# An antibody Fv against an ArsR-type target

The target is an HTH arsR-type domain-containing protein.

Target (residues unprefixed): MKTPTMPMASELNLTTVCNALGDPVRMKIAHCLASSGEKNCSAFEVDHISKSTLSHHIKILREAGLIRPRIEGKQHFYSLRKEDLNSRFPGLVELILNTTEEYVH

Starting Fv (heavy H: and light L:, each numbered sequentially): VH: EVQLQQSGAELVRAGSSVKMSCKASGYTFTSYYMNWVKQRPGQGLEWIGYINPGSGRTKYNEKFKGKTTLTVDKSSSTAYMQLRSLTSEDSAVYFCARTRDKYSLFILAYWGQGTTLTVSS VL: DIQMTQTTSSLSASLGDRVTISCRASQDIDSDLNWYQQKPDGTVSLLIYYSYLLASGVPSRFSGSGSGTDYSLTISNLEQEDIATYFCQQTHGEAPTFGGGTKLEIK

Predicted starting complex, target first:
């Protein structure tokens, strides 16, 4: 199984990251990963979303450099790239963690 | 205000089963994960599992699979934990705990008062 | 499972002291670390999440720090109400696990 590509830490672009977080579903995923550790795709219980739509959101987050994939057998796990994001954009992870439903929808 | 009211202390015989409850109020019950945690006397905390009350989906600590069943009753906003085949090792205080927010699984911001289970031989 | 070790099981300090409680993980947990307080009456409260963020309503004399495998909870200006047992919890792995607890007493 090929590991999907993601940007190097030095390649992280704030406008690309903000665009990736500019969706309620992707913010929910990012928040879940920020507030917990690594997650399997099935842990993202997002209302009314097909698996193909979820995969699309995951791809956007990965390509923006927000999440890191890990493949173990047939299972795909994701984690937020907290160290890289903290280094490049201080305060971003904390903002995600403190975002309430009031500000996203 | 968020409140989790757990059922009263239980004294049961080894080999039997017990079902304890956690009644939630002050929030939308189906929107937050409910976790269960075990504390034996003088010992730390052990995570048992969680249930998503909206979907009924559960996840269990491997140690408690086969021992534990987590369920909910949406109409009464009540979560339940059943323990079966009781032994003295099951004597403990059991907590229900709700997550801090809708997205987290394990940040446990609201705790019930605990239910003491004593298993007699 | 990721093991969490709180080497100090009991700690005595005086009112007004600065106290530091340590927690070590068996592997890097990327700051996926929470702190809980259990009062003598058994009441459990969340203090800190993501290693350093204060939970709602928690006094600013509580702070958390650390990274990788080593984390700590600091209580500045110790007060009588801080008599409790403090547990760390990792949320990095498939199953969250807790440290064994550190009981804090006032001299």

All structures and binding effects here are predictions rather than measurements, and they may be mistaken.

## The heavy-chain loops and their light-chain partners

Round 1 makes H:Y33F/H:S55K/L:Y49G. H:Tyr33 hydrogen-bonds to the target's Glu45, H:Ser55 grazes it, and L:Tyr49 hydrogen-bonds to Asn98. Do these mutations raise predicted binding?

They don't; they lower it, and the starting design remains the current lead. No reliable pose emerges. Losing both tyrosine hydroxyls may be the cost.

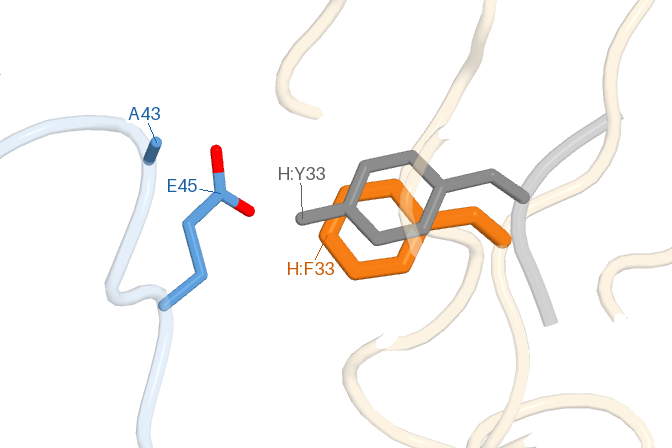
H:Y33F beside target Ala43 and Glu45, with the old side chain gray, the new one orange and target residues blue. Here and below, any dashes link polar atoms that lie close in one sampled model; the text goes by what most predictions agree on, which may be fewer bonds.

Round 2 tries H:S104N/L:D30R. H:Ser104 brushes Ser35 and Ser36, while L:Asp30 rests against Lys82. What is the effect on affinity?

Predicted affinity decreases, and the pose is uncertain. An arginine beside Lys82 could be repelled, though neither mutation is tested alone.

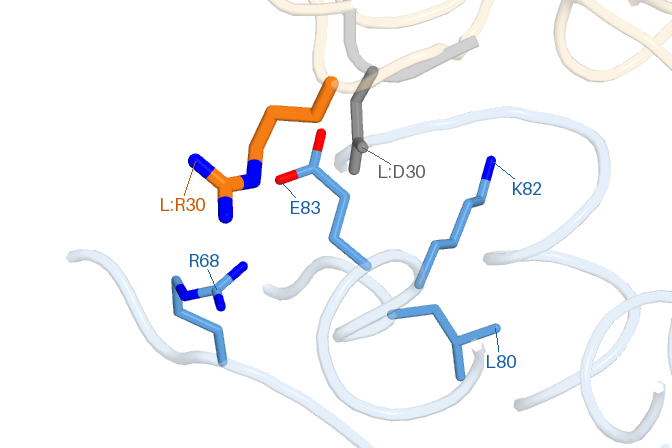
L:D30R near target Arg68, Lys82 and Glu83.

Round 3 brings H:R57N/H:Y103R/L:L53Y. H:Arg57 forms a salt bridge with Glu45 and bonds to the Ser42 backbone, H:Tyr103 lies against Lys28 and His31, and L:Leu53 meets Glu94 and Leu97. Is binding predicted to strengthen or weaken?

It is predicted to weaken. Without a dependable pose, removing the salt bridge and adding positive charge near Lys28 are only possible causes.

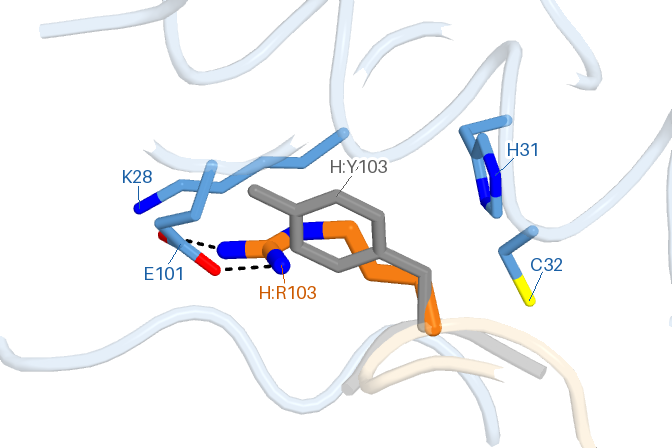
H:Y103R among target Lys28, His31, Cys32 and Glu101.

In round 4, H:D101L/H:Y103L replaces an aspartate that skims His31 and the tyrosine against Lys28 and His31. Should this variant bind worse than the current lead?

Yes, it is expected to bind worse, and it cannot be placed reliably. Two leucines may suit these polar neighbors poorly.

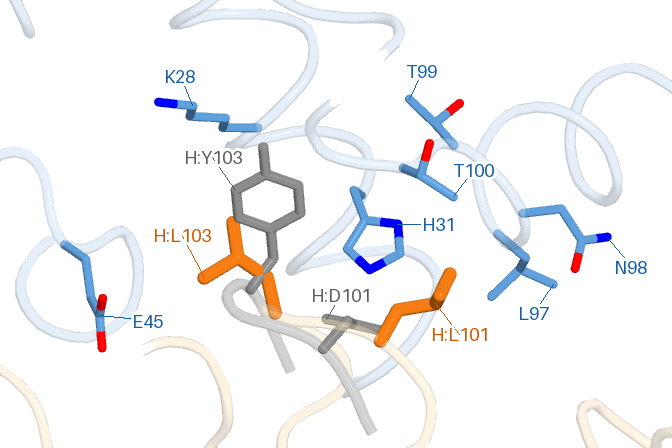
H:D101L/H:Y103L with target residues including Lys28, His31 and Leu97.

Round 5 makes H:D101S/L:Y52F. H:Asp101 only just reaches His31, as L:Tyr52 does Glu94. Does this pair raise modelled binding?

It does, and the variant becomes the current lead. H:Ser101 hydrogen-bonds to His31, while L:Phe52 stays marginal. The new bond plausibly helps, although H:Lys102 loses its salt bridge to target Glu101.

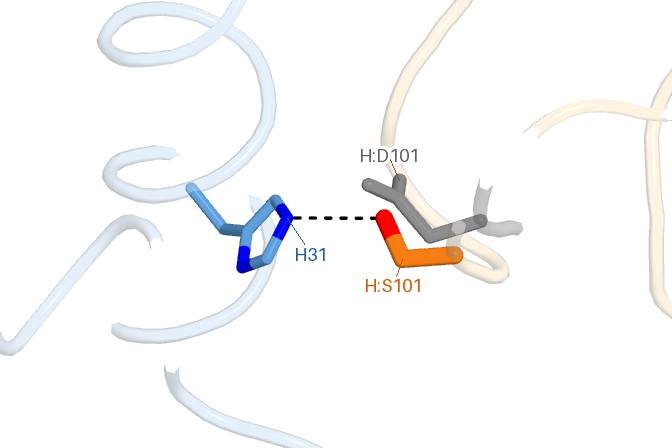
H:D101S beside target His31.

Round 6 tests H:Y32N/H:L105F. H:Tyr32 hydrogen-bonds to target Glu101, and H:Leu105 leans on Lys39. How does affinity respond?

Predicted affinity shows no discernible change, so the current lead stays. H:Phe105 still meets Lys39, while H:Asn32 makes no lasting contact, suggesting that the tyrosine's bond is dispensable here.

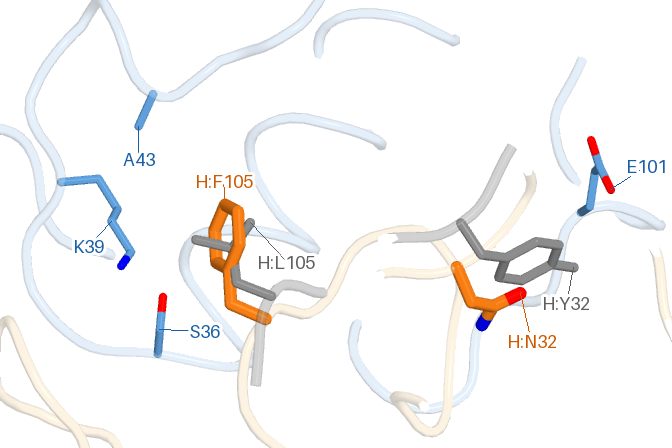
H:Y32N/H:L105F with target Ser36, Lys39 and Glu101.

Round 7 introduces H:R57K/H:K102P. H:Arg57 engages Ser42 and Glu45, and H:Lys102 rests on target Glu101. Is this predicted to strengthen or weaken binding?

Neither; predicted binding stays about the same, and the pair is set aside. H:Lys57 keeps both partners but lacks the salt bridge, and H:Pro102 still touches Glu101. The surviving contacts may be enough.

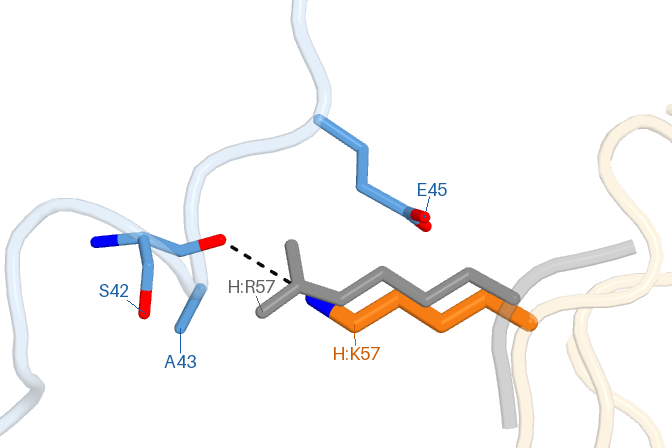
H:R57K near target Ser42, Ala43 and Glu45.

Round 8 makes H:S101Q/H:Y103Q/H:S104Q. H:Ser101 bonds to His31, H:Tyr103 contacts Lys28 and His31, and H:Ser104 grazes His31 and Ser35. Should binding be worse than the current lead's?

No, it is expected to be similar, and the lead is unchanged. H:Gln101 touches His31 without the bond, and H:Gln103 keeps the tyrosine's partners. H:Gln104 bonds to His31 and the Leu97 backbone, perhaps compensating.

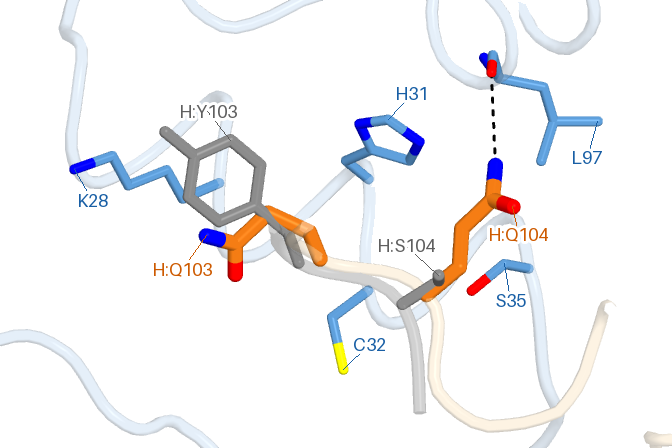
H:Y103Q/H:S104Q with target Lys28, His31, Ser35 and Leu97.

In round 9, H:S101G/H:K102P replaces the serine bonded to His31 and the lysine against target Glu101. Does it raise predicted binding?

It doesn't; predicted binding is flat, and neither mutation is kept. H:Gly101 hardly reaches His31, while H:Pro102 retains the Glu101 contact. The His31 bond therefore seems not to be the whole explanation for round 5.

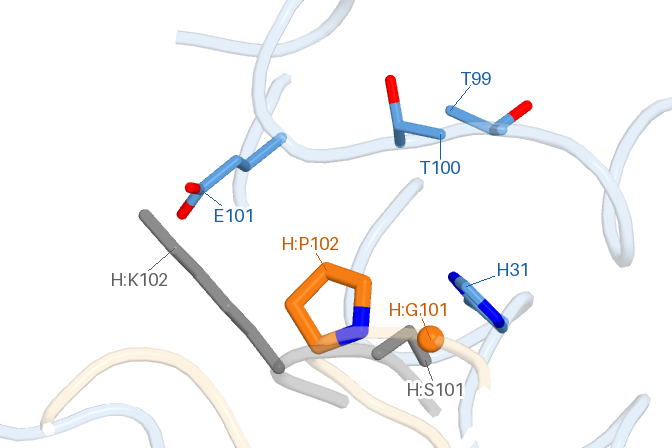
H:S101G/H:K102P near target His31, Thr99, Thr100 and Glu101.

## Around CDR-L2 and CDR-L3

Round 10 tries H:S104Y/L:Y49L/L:L53R. H:Ser104 skims His31 and Ser35, L:Tyr49 bonds to Asn98, and L:Leu53 sits against Glu94 and Leu97. What happens to affinity?

Computed affinity falls sharply, leaving no trustworthy pose. A rigid ring at H:104 may crowd the target helix, and leucine cannot reproduce the bond to Asn98.

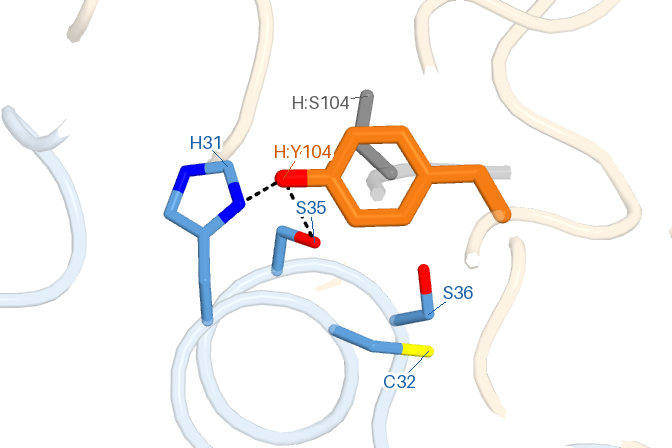
H:S104Y beside target His31, Cys32, Ser35 and Ser36.

Round 11 makes H:S55E/H:Y103L/L:T91V. In the current lead, H:Ser55 bonds to Glu45, H:Tyr103 meets Lys28 and His31, and L:Thr91 bonds to the Ser35 and Gly37 backbones. Is stronger or weaker binding predicted?

Much weaker binding is predicted, with the pose unresolved. Repulsion between H:Glu55 and Glu45 is one plausible contributor.

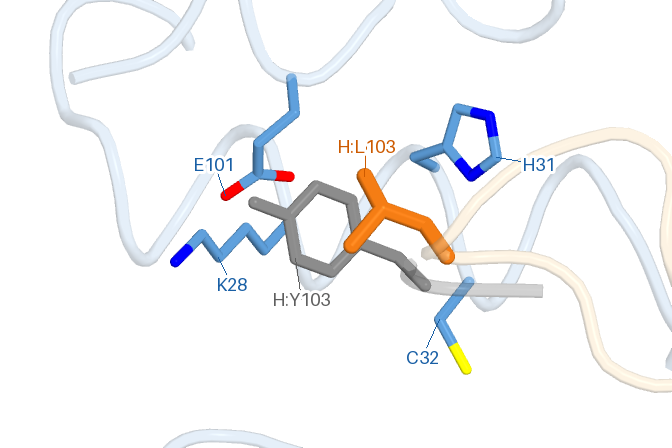
H:Y103L among target Lys28, His31, Cys32 and Glu101.

Round 12 tests H:Y32R/L:Y50D. H:Tyr32 bonds to target Glu101, and L:Tyr50 nestles against Lys82, Val93 and Leu97. Should the variant bind worse than the current lead?

Yes, it is predicted to bind far worse. Its placement is uncertain, but burying a carboxylate against hydrophobic Val93 and Leu97 would probably be costly.

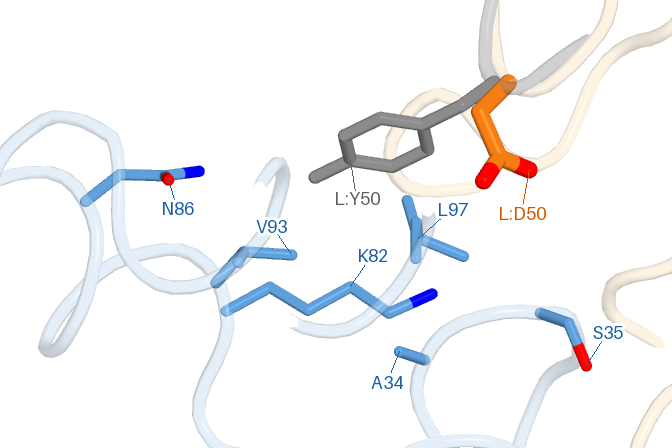
L:Y50D laid onto the earlier design's pose, near target Lys82, Val93 and Leu97.

Round 13 brings H:S101T/L:G93R. H:Ser101 bonds to His31, and L:Gly93 brushes Lys39. Do these mutations raise predicted binding?

They do, giving a new current lead. H:Thr101 both bonds to and presses against His31, and L:Arg93 forms a salt bridge with Glu38 despite the nearby positive Arg70. H:Lys102 regains its salt bridge, and H:Leu105 engages Ser36. Either mutation, or both, could account for the gain.

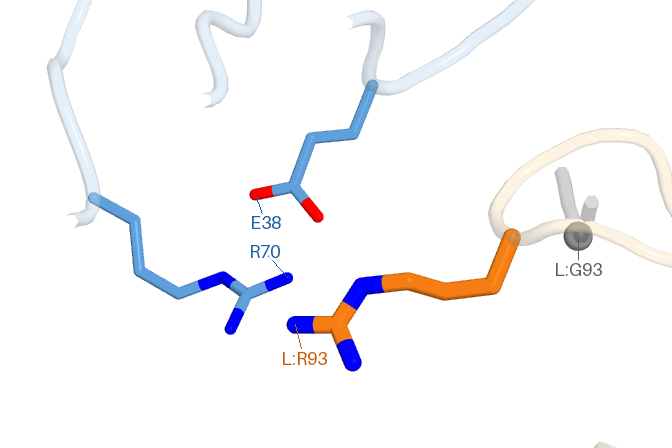
L:G93R near target Glu38 and Arg70.

Round 14 makes H:S104T/L:T91S. Both old residues lightly touch Ser35 and Ser36, with H:Ser104 also near His31 and L:Thr91 near Gly37. How is affinity affected?

Modelled affinity decreases. H:Thr104 gains a bond to the Ser35 backbone, but H:Ser55 loses its bond to Glu45, H:Phe106 its contact with Ser36, and L:Glu94 its salt bridge with Lys39. These losses may outweigh the gains.

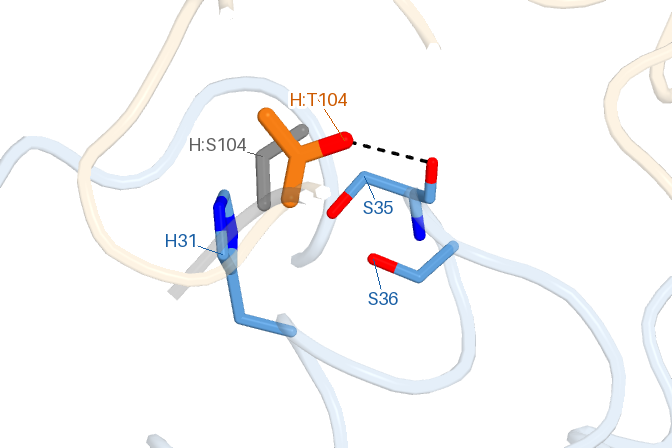
H:S104T beside target His31, Ser35 and Ser36.

Round 15 tries H:K102P/H:F106R/L:R93G. H:Lys102 and L:Arg93 form salt bridges with Glu101 and Glu38 respectively, and H:Phe106 rests on Ser36. Is binding predicted to strengthen or weaken?

It is predicted to weaken greatly, and no convincing pose results. Since the proline is tolerated in earlier rounds, likelier causes are losing the Glu38 bridge or placing H:Arg106 near Lys39.

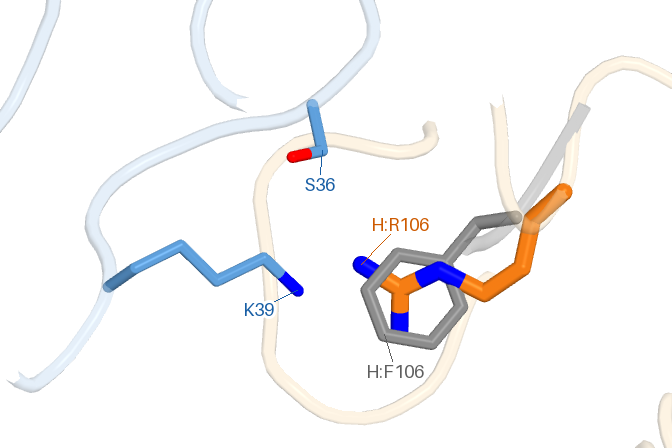
H:F106R near target Ser36 and Lys39.

## The target surface from Lys82 to Leu97

Round 16 makes H:S55G/L:Y50I/L:L53G. H:Ser55 bonds to Glu45, and L:Leu53 touches Glu94. L:Tyr50 contacts Lys82, Val93 and Leu97 and bonds to Asn86. Should this variant bind worse than the current lead?

No, it is expected to bind better, and it takes the lead. L:Ile50 stays against Lys82 and Leu97, while neither glycine holds a contact. H:Arg100 gains a bond to Asn98, and H:Tyr103 gains contacts with Cys32 and Ser36. Smaller side chains may let CDR-H3 settle more closely.

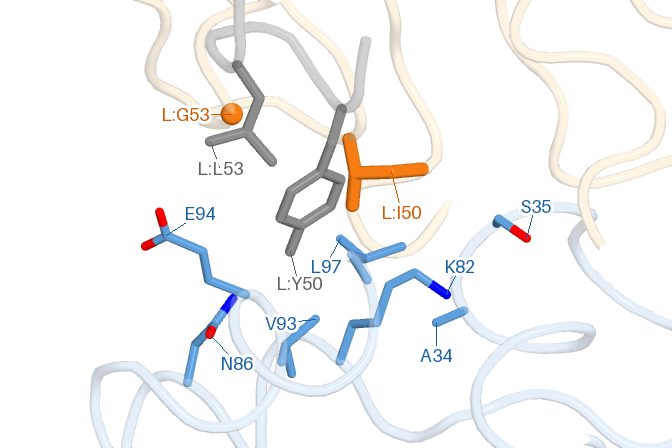
L:Y50I/L:L53G with target Lys82, Val93, Glu94 and Leu97.

Round 17 introduces H:Y103G/L:S31Y/L:H92R. H:Tyr103 touches Lys28 and Cys32 and bonds to Ser36 and Glu101. L:Ser31 bonds to Glu83, and L:His92 shares a backbone hydrogen bond with Glu38. Does this set raise computed binding?

It does, and all three mutations carry forward. H:Gly103 keeps the backbone bond to Ser36. L:Tyr31 lies across Lys82, Glu83 and Asn86, still bonding to Glu83. L:Arg92 retains the Glu38 bond and adds one to Ser79, though it approaches positive Arg68. Broader light-chain contact may outweigh the lost heavy-chain ring.

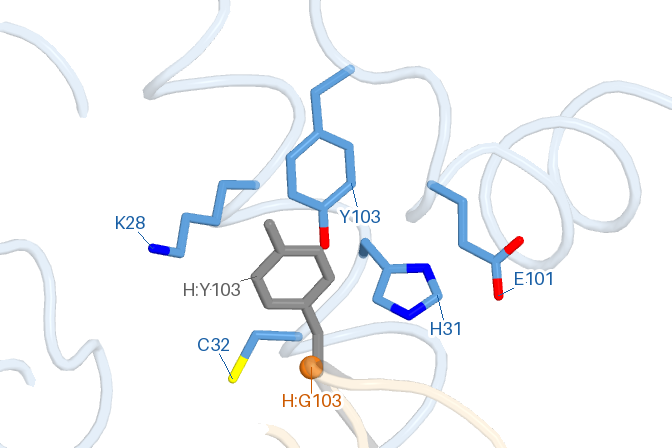
H:Y103G with target Lys28, His31, Cys32 and Glu101.

Round 18 tests H:S104W/L:Y31R. H:Ser104 grazes Ser35 and Ser36, while L:Tyr31 covers Lys82, Glu83 and Asn86. What is the effect on affinity?

Predicted affinity drops steeply, and the current lead stands. No pose is dependable, but tryptophan may be too bulky, and arginine trades aromatic packing for positive charge beside Lys82.

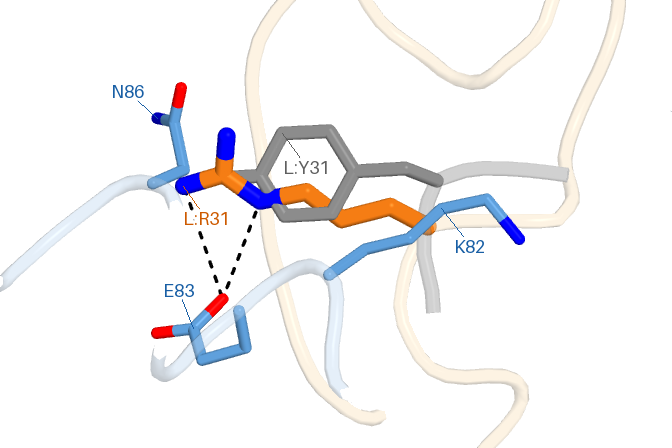
L:Y31R near target Lys82, Glu83 and Asn86.

## The interface as a whole

The best design comes from round 17 and carries H:S55G/H:D101T/H:Y103G and L:S31Y/L:Y50I/L:Y52F/L:L53G/L:H92R/L:G93R. It is predicted to bind far better than the start, with a confidently modelled interface.

Its sequence: VH: EVQLQQSGAELVRAGSSVKMSCKASGYTFTSYYMNWVKQRPGQGLEWIGYINPGGGRTKYNEKFKGKTTLTVDKSSSTAYMQLRSLTSEDSAVYFCARTRTKGSLFILAYWGQGTTLTVSS VL: DIQMTQTTSSLSASLGDRVTISCRASQDIDYDLNWYQQKPDGTVSLLIYISFGLASGVPSRFSGSGSGTDYSLTISNLEQEDIATYFCQQTRREAPTFGGGTKLEIK

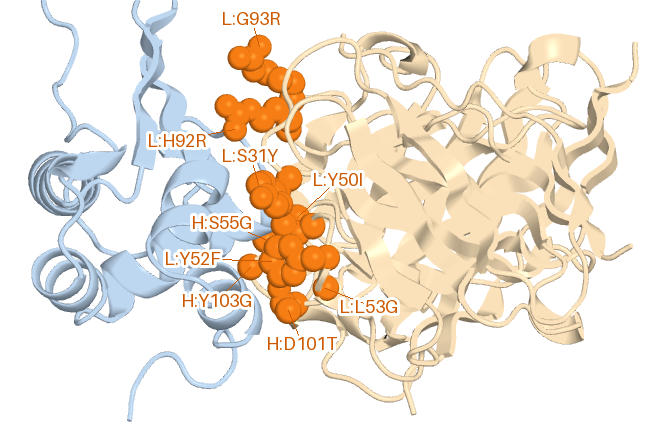
The final complex, with the target pale blue, the binder pale orange and side chains that differ from the start as orange spheres.

The predictions favor a compact CDR-H3 along the target's His31 to Ser36 helix. A small hydroxyl-bearing residue at H:101 meets His31, glycine suffices at H:103, and hydrophobic H:Leu105, H:Phe106 and H:Ile107 cover Ser35, Ser36 and Lys39. Around Leu97 and Asn98, they favor a nonpolar side chain at L:50, with hydrogen bonds from L:Tyr49 and H:Arg100.

The charged patches call for complementary partners. H:Tyr33, H:Asn52 and H:Arg57 surround Glu45, while L:Arg93 pairs with Glu38, L:Glu94 with Lys39, and L:Asp32 with Lys82. Aromatic L:Tyr31 and the long polar L:Arg92 extend the contact to Asn86 and Ser79.

The predictions disfavor variants with an aromatic ring at H:104, leucine or arginine at H:103, a charge at H:55, aspartate at L:50, arginine at H:106, L:30 or L:31, or a replacement for L:Tyr49. Because every round changes several residues, each of these preferences is an inference from combinations.